# Mutating a minibinder against lumazine synthase

The binder covered a surface made largely of loops: the target's N-terminal segment, an acidic loop, and the end of a helix leading into the C-terminal tail. The target was 6,7-dimethyl-8-ribityllumazine synthase from Alphaproteobacteria, an enzyme of riboflavin biosynthesis. All structures and outcomes here were computed predictions, untested by experiment.

Target sequence: MSDIAPHILIVTSRYYEKIVLELEAGVEEALDRVGATYETIEVPGAFEIPAAIRMAMDAAEFDGFIGLGCVIRGETSHYDYVCGETARAMMDISLLGTPIGFGVLTVENQDQAWVRADRKQKNKGQEIVDACVAMVNLSHHFSDVDV

Starting binder: DKMTEEEWQRFARIARRLAIMAVQAVRAVKRETGGKYSAADLAYIIGKYNTAKALMEAIEERGGDASDVKKRLEKLEKLFNS

Here is the predicted structure of the unmutated complex.
Amino acid sequence: MSDIAPHILIVTSRYYEKIVLELEAGVEEALDRVGATYETIEVPGAFEIPAAIRMAMDAAEFDGFIGLGCVIRGETSHYDYVCGETARAMMDISLLGTPIGFGVLTVENQDQAWVRADRKQKNKGQEIVDACVAMVNLSHHFSDVDV
Amino acid sequence: DKMTEEEWQRFARIARRLAIMAVQAVRAVKRETGGKYSAADLAYIIGKYNTAKALMEAIEERGGDASDVKKRLEKLEKLFNS
Repeated sequence: MSDIAPHILIVTSRYYEKIVLELEAGVEEALDRVGATYETIEVPGAFEIPAAIRMAMDAAEFDGFIGLGCVIRGETSHYDYVCGETARAMMDISLLGTPIGFGVLTVENQDQAWVRADRKQKNKGQEIVDACVAMVNLSHHFSDVDV
Repeated sequence: DKMTEEEWQRFARIARRLAIMAVQAVRAVKRETGGKYSAADLAYIIGKYNTAKALMEAIEERGGDASDVKKRLEKLEKLFNS
């Protein structure tokens, strides 16, 4: 096993600032607990998260990526379009073998988002990090064994 | 001169990621084409390998621990030649 700590890029869209900052805090606490290091960059919206990861993934600086954001349903089909294309693009990147924690909250209202972000309630940040780190470990594992 | 522990750990992490990316590319070529590498495939894989090897050598020359990277590069060589 390598003793070298993983380095994670957090790509965050803070349109719903209070909610996303709480989600970030949960992510940062969880990364600290596993001894990971990280950098954070901000993008305008959830739609930009996959592209930013795609731009950064070839630099070899990062073992994995976490996308954070919050999309709340409005009056139009904009919600469905943004959520669907963001999730599809993140899946496309993930299938290239890039470890990703998907933390874009997609909810019907702010109360639902807050419950998920709140470290005293669902604390989804922890779950997002658990998934990202698991995929980093799988990436390391499968590149180290005969297949 | 000697690298700080933080400096050689960063080089080792980058070299590890490069080796992993190269292994993934080799496996993708084997899966998708039966092992027929395009010029672009070779440039990508060999570029990642050479950069990781240079980082490994820099770490070793300056007193760091590159043992994990060295092992990964040896496995990549075997996979590529298989």

The 82-residue binder engaged the target mainly through helix 1, with help from helix 3. Each candidate carried mutations in the binder and was compared with the parent sequence, the best design up to that point.

## I20N and M21R

With I20N and M21R in helix 1, the candidate was predicted to bind far more weakly. I20 had rested against target H140 and S143, and M21 against target D58. No reliable pose emerged. Making both hydrophobic side chains polar may have raised the cost of burying them.

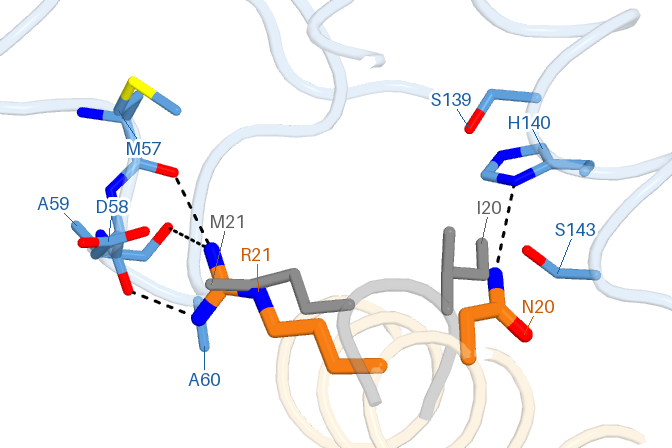
I20N and M21R near target D58, H140 and S143, with old side chains gray, new ones orange and target residues blue. These views use one predicted model apiece and draw its polar contacts as dashes; the text counts only contacts that most of the models share.

## R16Y and M21Y

Two tyrosines, R16Y and M21Y, were expected to reduce affinity greatly. R16 had formed a salt bridge with target D63 and a hydrogen bond to the target's I4 backbone, while M21 touched target D58. Neutral tyrosine cannot replace a salt bridge, although the pose was too uncertain to assign a cause.

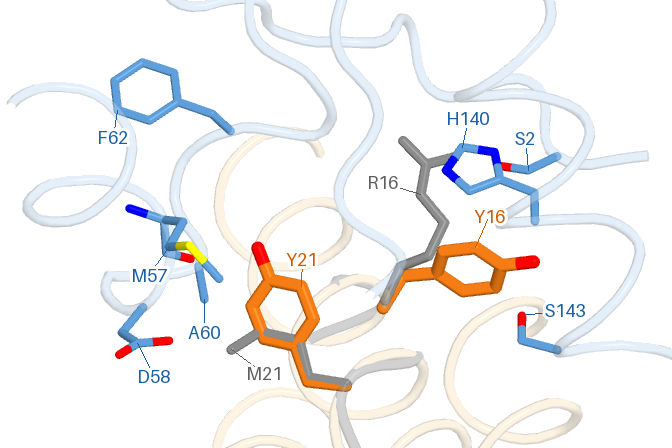
R16Y and M21Y, laid onto the parent's pose, near target D58, F62 and H140.

## I20P and D68A

The pair I20P and D68A gave much weaker predicted binding. I20 had met target H140 and S143, whereas D68 in helix 3 had no lasting contact. The binder could not be placed confidently. Proline lacks a backbone amide hydrogen and plausibly disrupted helix 1.

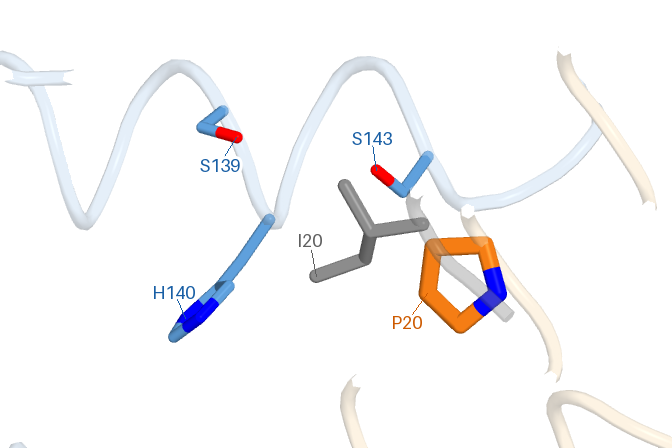
I20P beside target S139, H140 and S143.

## A12S and R17N

In helix 1, A12S and R17N were expected to enhance affinity, and both entered the parent sequence. Serine kept alanine's contact with target I4. R17 had hydrogen-bonded to target S139; N17 instead bonded to the backbone of target A60 and F62. A short amide may suit this loop's available backbone groups. Binder W8 and Q9 also engaged the target's N-terminal segment.

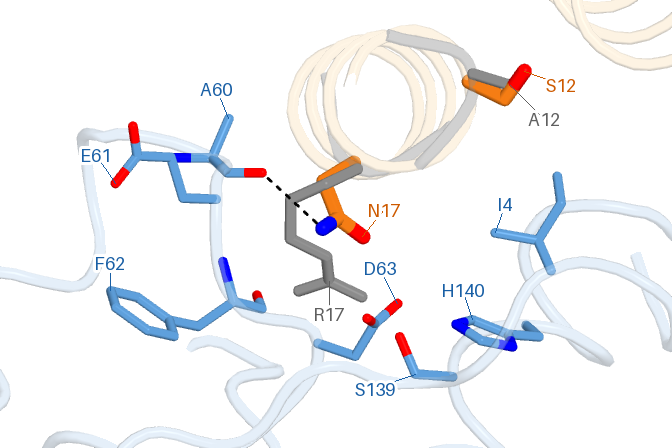
A12S and R17N with target I4, A60, F62 and S139.

## A19Y and M21K

The candidate carrying A19Y and M21K was predicted to bind more tightly and became the parent sequence. Where A19 had made no consistent contact, Y19 lay against target S143 and hydrogen-bonded to its backbone. K21 exchanged methionine's contact with target A60 for a bond to the target's M57 backbone. Either long hydrogen-bond donor could have helped.

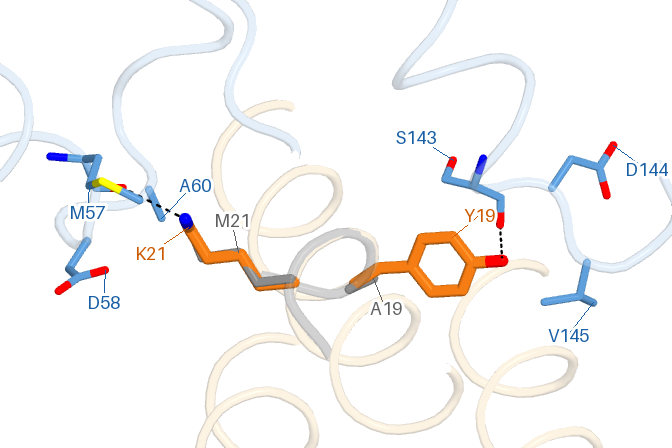
A19Y and M21K with target M57, A60 and S143.

## I14L and V23G

Introducing I14L and V23G was expected to reduce affinity sharply. Leucine preserved isoleucine's contacts with target A60 and E61, but glycine only grazed target V145, against which V23 had packed. Lost packing and glycine's poor helix propensity offered the likelier explanation.

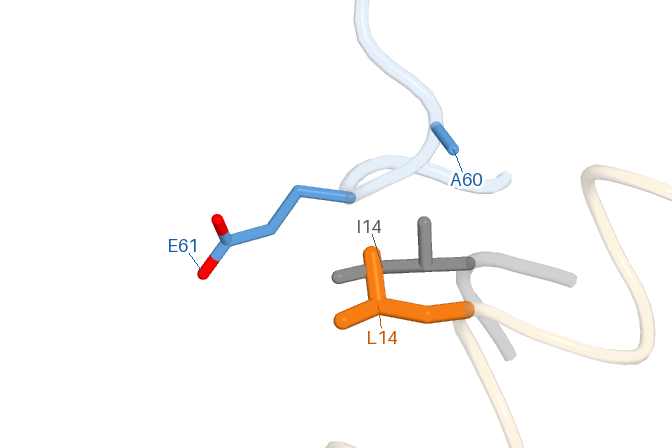
I14L beside target A60 and E61.

## R13W and V23L

With R13W and V23L, predicted binding was far weaker. Tryptophan stayed against target H7 but lost arginine's salt bridge to target D63 and its bond to the target's E61 backbone. Position 23 shifted from target V145 to S143, and binder Q9 lost its hold on the target's N-terminal segment.

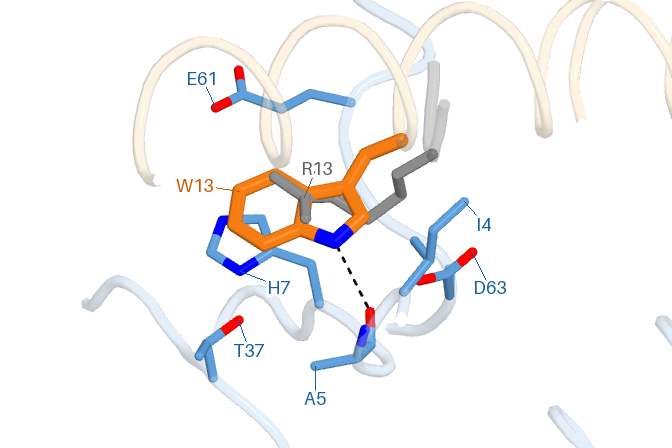
R13W among target H7, E61 and D63.

## N17R and I20N

Combining N17R with I20N was expected to reduce affinity greatly. The mutations removed the amide that bonded to target A60 and F62 and the hydrophobic group against target S143. As with the earlier mutations of I20, no dependable pose emerged, suggesting that isoleucine helped seat the helix.

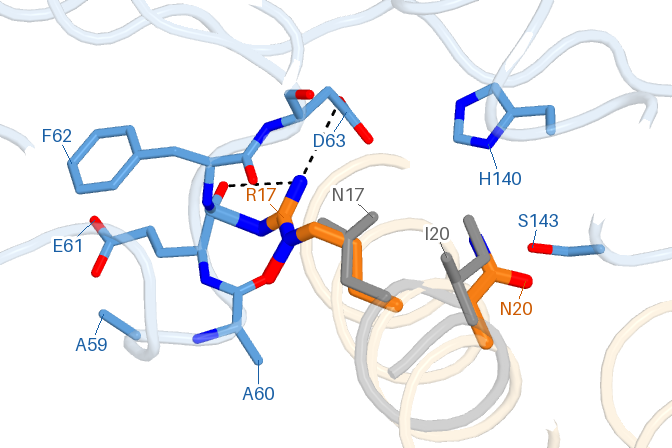
N17R and I20N near target A60, F62 and S143.

## R13W and R27K

The R13W and R27K candidate was predicted to bind much more weakly. K27 kept arginine's bond to the target's F142 backbone and added others along the tail. W13 again forfeited the salt bridge to target D63, and binder Q9 again disengaged. The repetition suggested that a bulky ring fitted poorly at position 13.

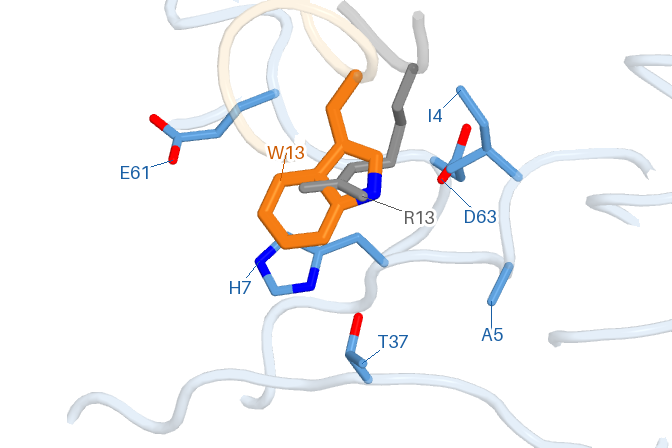
R13W with target H7, T37, E61 and D63.

## D68K and R72F

In helix 3, D68K and R72F were expected to enhance affinity, and both were carried forward. D68 had lacked a stable contact, and R72 had only brushed target S143. Now K68 bonded to the target's S2 backbone and touched its I4, while F72 lay against target I4 and V145. The ring plausibly buried hydrophobic surface from both ends of the target chain, and lysine may have suited the acidic surroundings.

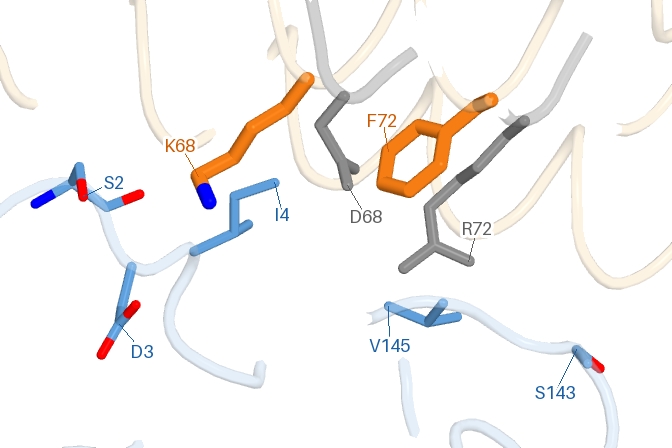
D68K and R72F with target S2, I4 and V145.

## N17R and F72R

Restoring two arginines through N17R and F72R made predicted binding far weaker. R17 kept the backbone bond to target F62 but lost the one to A60. R72 reached target V145 but no longer covered I4. Both losses were consistent with a preference for a compact amide at 17 and a nonpolar ring at 72, though neither was isolated.

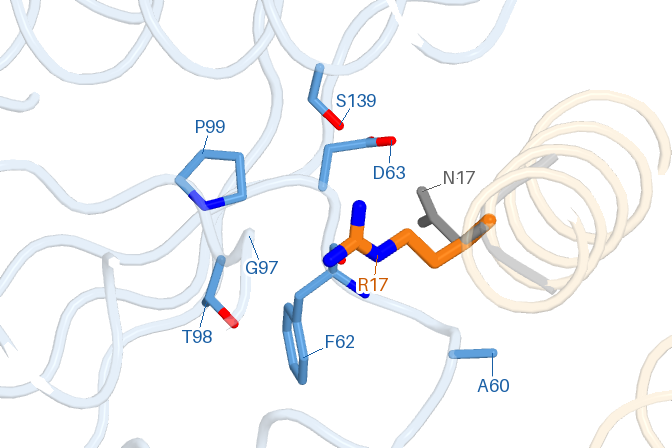
N17R near target A60, F62 and D63.

## Q9Y and I14V

Together, Q9Y and I14V left expected affinity about the same, so the parent sequence stayed. Tyrosine lost glutamine's backbone bond to target D3, kept that to A5, and added bonds to target P6 and T37. V14 retained contact with target A60 and E61. Packing lost by binder W8 and R13 may have offset any gain.

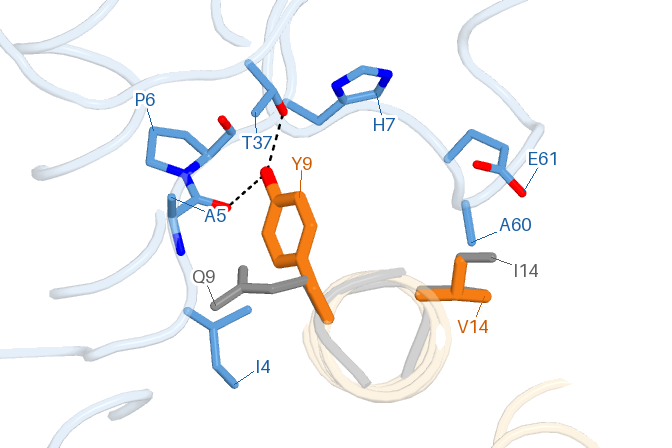
Q9Y and I14V with target A5, P6, T37, A60 and E61.

## Q9F and K48E

A candidate with Q9F and K48E was predicted to bind more weakly. Phenylalanine touched target I4 but, unlike glutamine or tyrosine, offered no side-chain hydrogen bonds, which may explain the decline. Position 48, in helix 2, made no persistent contact either way, although its charge reversal could have mattered.

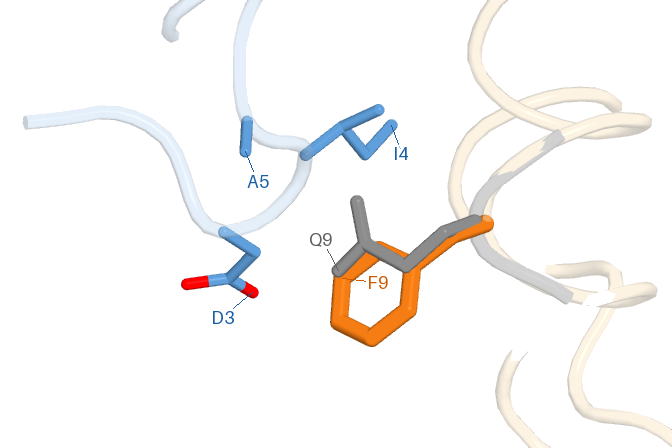
Q9F beside target D3, I4 and A5.

## K21L and R27M

The mutations K21L and R27M were expected to reduce affinity. Leucine lost lysine's bond to the target's M57 backbone and scarcely reached D58. Methionine gave up arginine's bond to the target's F142 backbone and its salt bridge with target D144. These acidic patches apparently favored long, polar side chains.

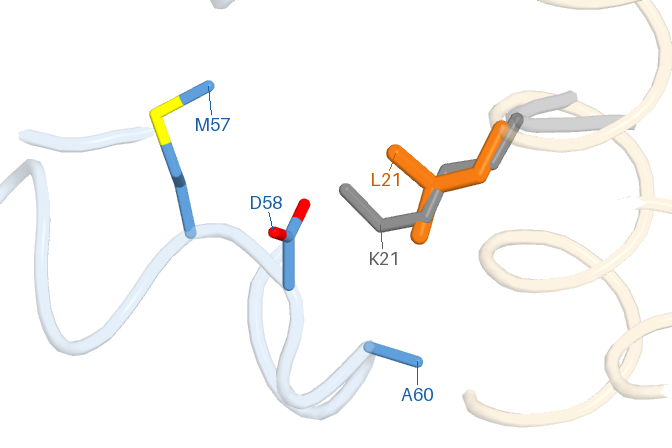
K21L near target M57, D58 and A60.

## R16V and R27Q

Replacing two arginines through R16V and R27Q weakened predicted binding. Valine touched only target V145, abandoning target I4, H140 and the D63 salt bridge. Glutamine kept the bond to target F142 but not the D144 salt bridge. Lost charge pairing was a plausible cause at either position.

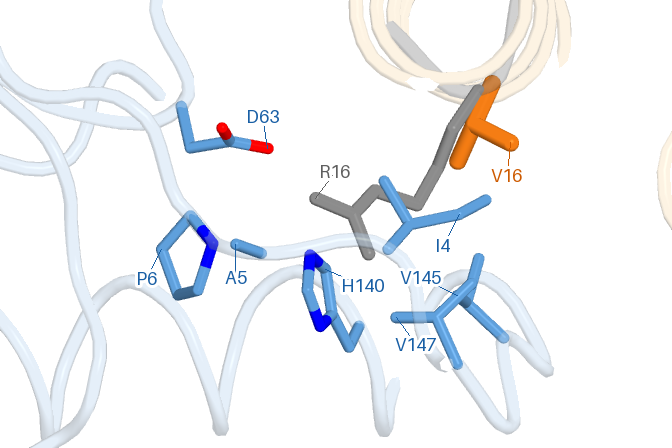
R16V among target I4, D63, H140 and V145.

## F11K and K48A

With F11K and K48A, the candidate was predicted to bind about as tightly as the parent sequence, which was retained. Neither position held a steady target contact before or after, consistent with the lack of effect.

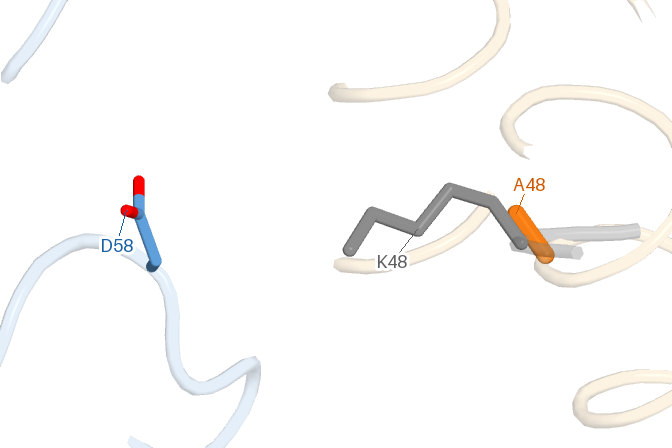
K48A with target D58.

## W8D and R10Y

Early in helix 1, W8D and R10Y were expected to reduce affinity substantially. W8 had covered target S2, D3 and I4, whereas aspartate made no lasting contact. Y10 touched target E61 but lost arginine's salt bridge to it. Both mutations made the binder more negative, probably a poor match for this surface.

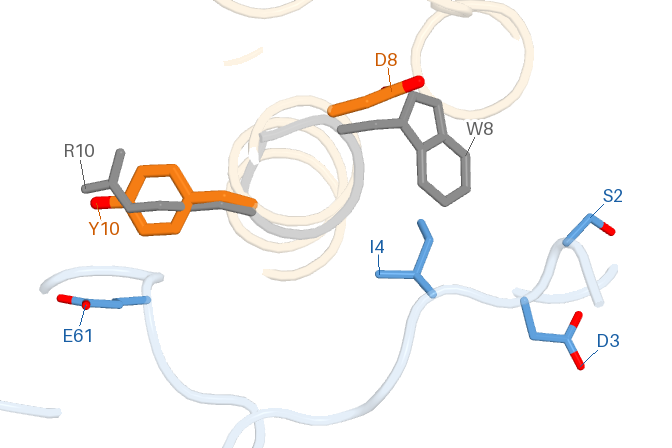
W8D and R10Y with target S2, D3, I4 and E61.

## The resulting design

The best design carried A12S, R17N, A19Y, M21K, D68K and R72F. It was predicted to bind far more tightly than the starting binder, with a confidently modelled interface.

Final binder: DKMTEEEWQRFSRIARNLYIKAVQAVRAVKRETGGKYSAADLAYIIGKYNTAKALMEAIEERGGDASKVKKFLEKLEKLFNS

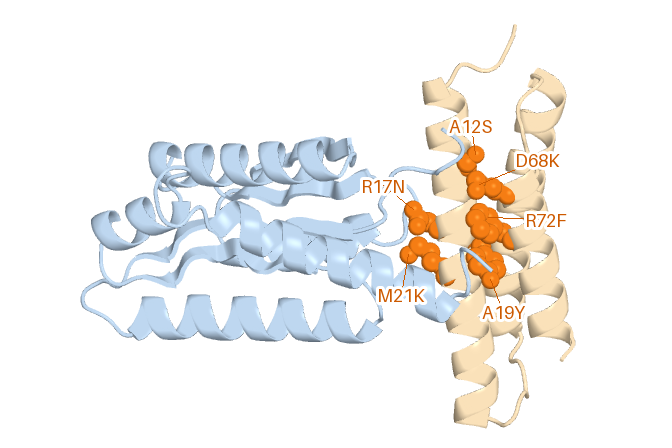
The whole final complex, with the target pale blue, the binder pale orange and side chains that differ from the start as orange spheres.

## What this target wanted from a binder

Because mutations came in pairs, preferences at single positions remained inferences. The predictions favored arginines at binder positions 10, 13, 16 and 27, facing the target's acidic E61, D63 and D144. They also favored side chains that hydrogen-bonded to the target backbone: Q9 (or tyrosine), the short N17, and the longer Y19, K21 and K68.

Nonpolar packing completed the modelled interface. Binder W8 and F72 covered target I4, F72 and I20 met target V145, and a branched residue at 14 lay against target A60 and E61.

The predictions disfavored candidates that removed these arginines, put tryptophan at 13 or arginine at 17, or replaced I20 with asparagine or proline. The same held for glycine or leucine at 23, phenylalanine at 9 and aspartate at 8.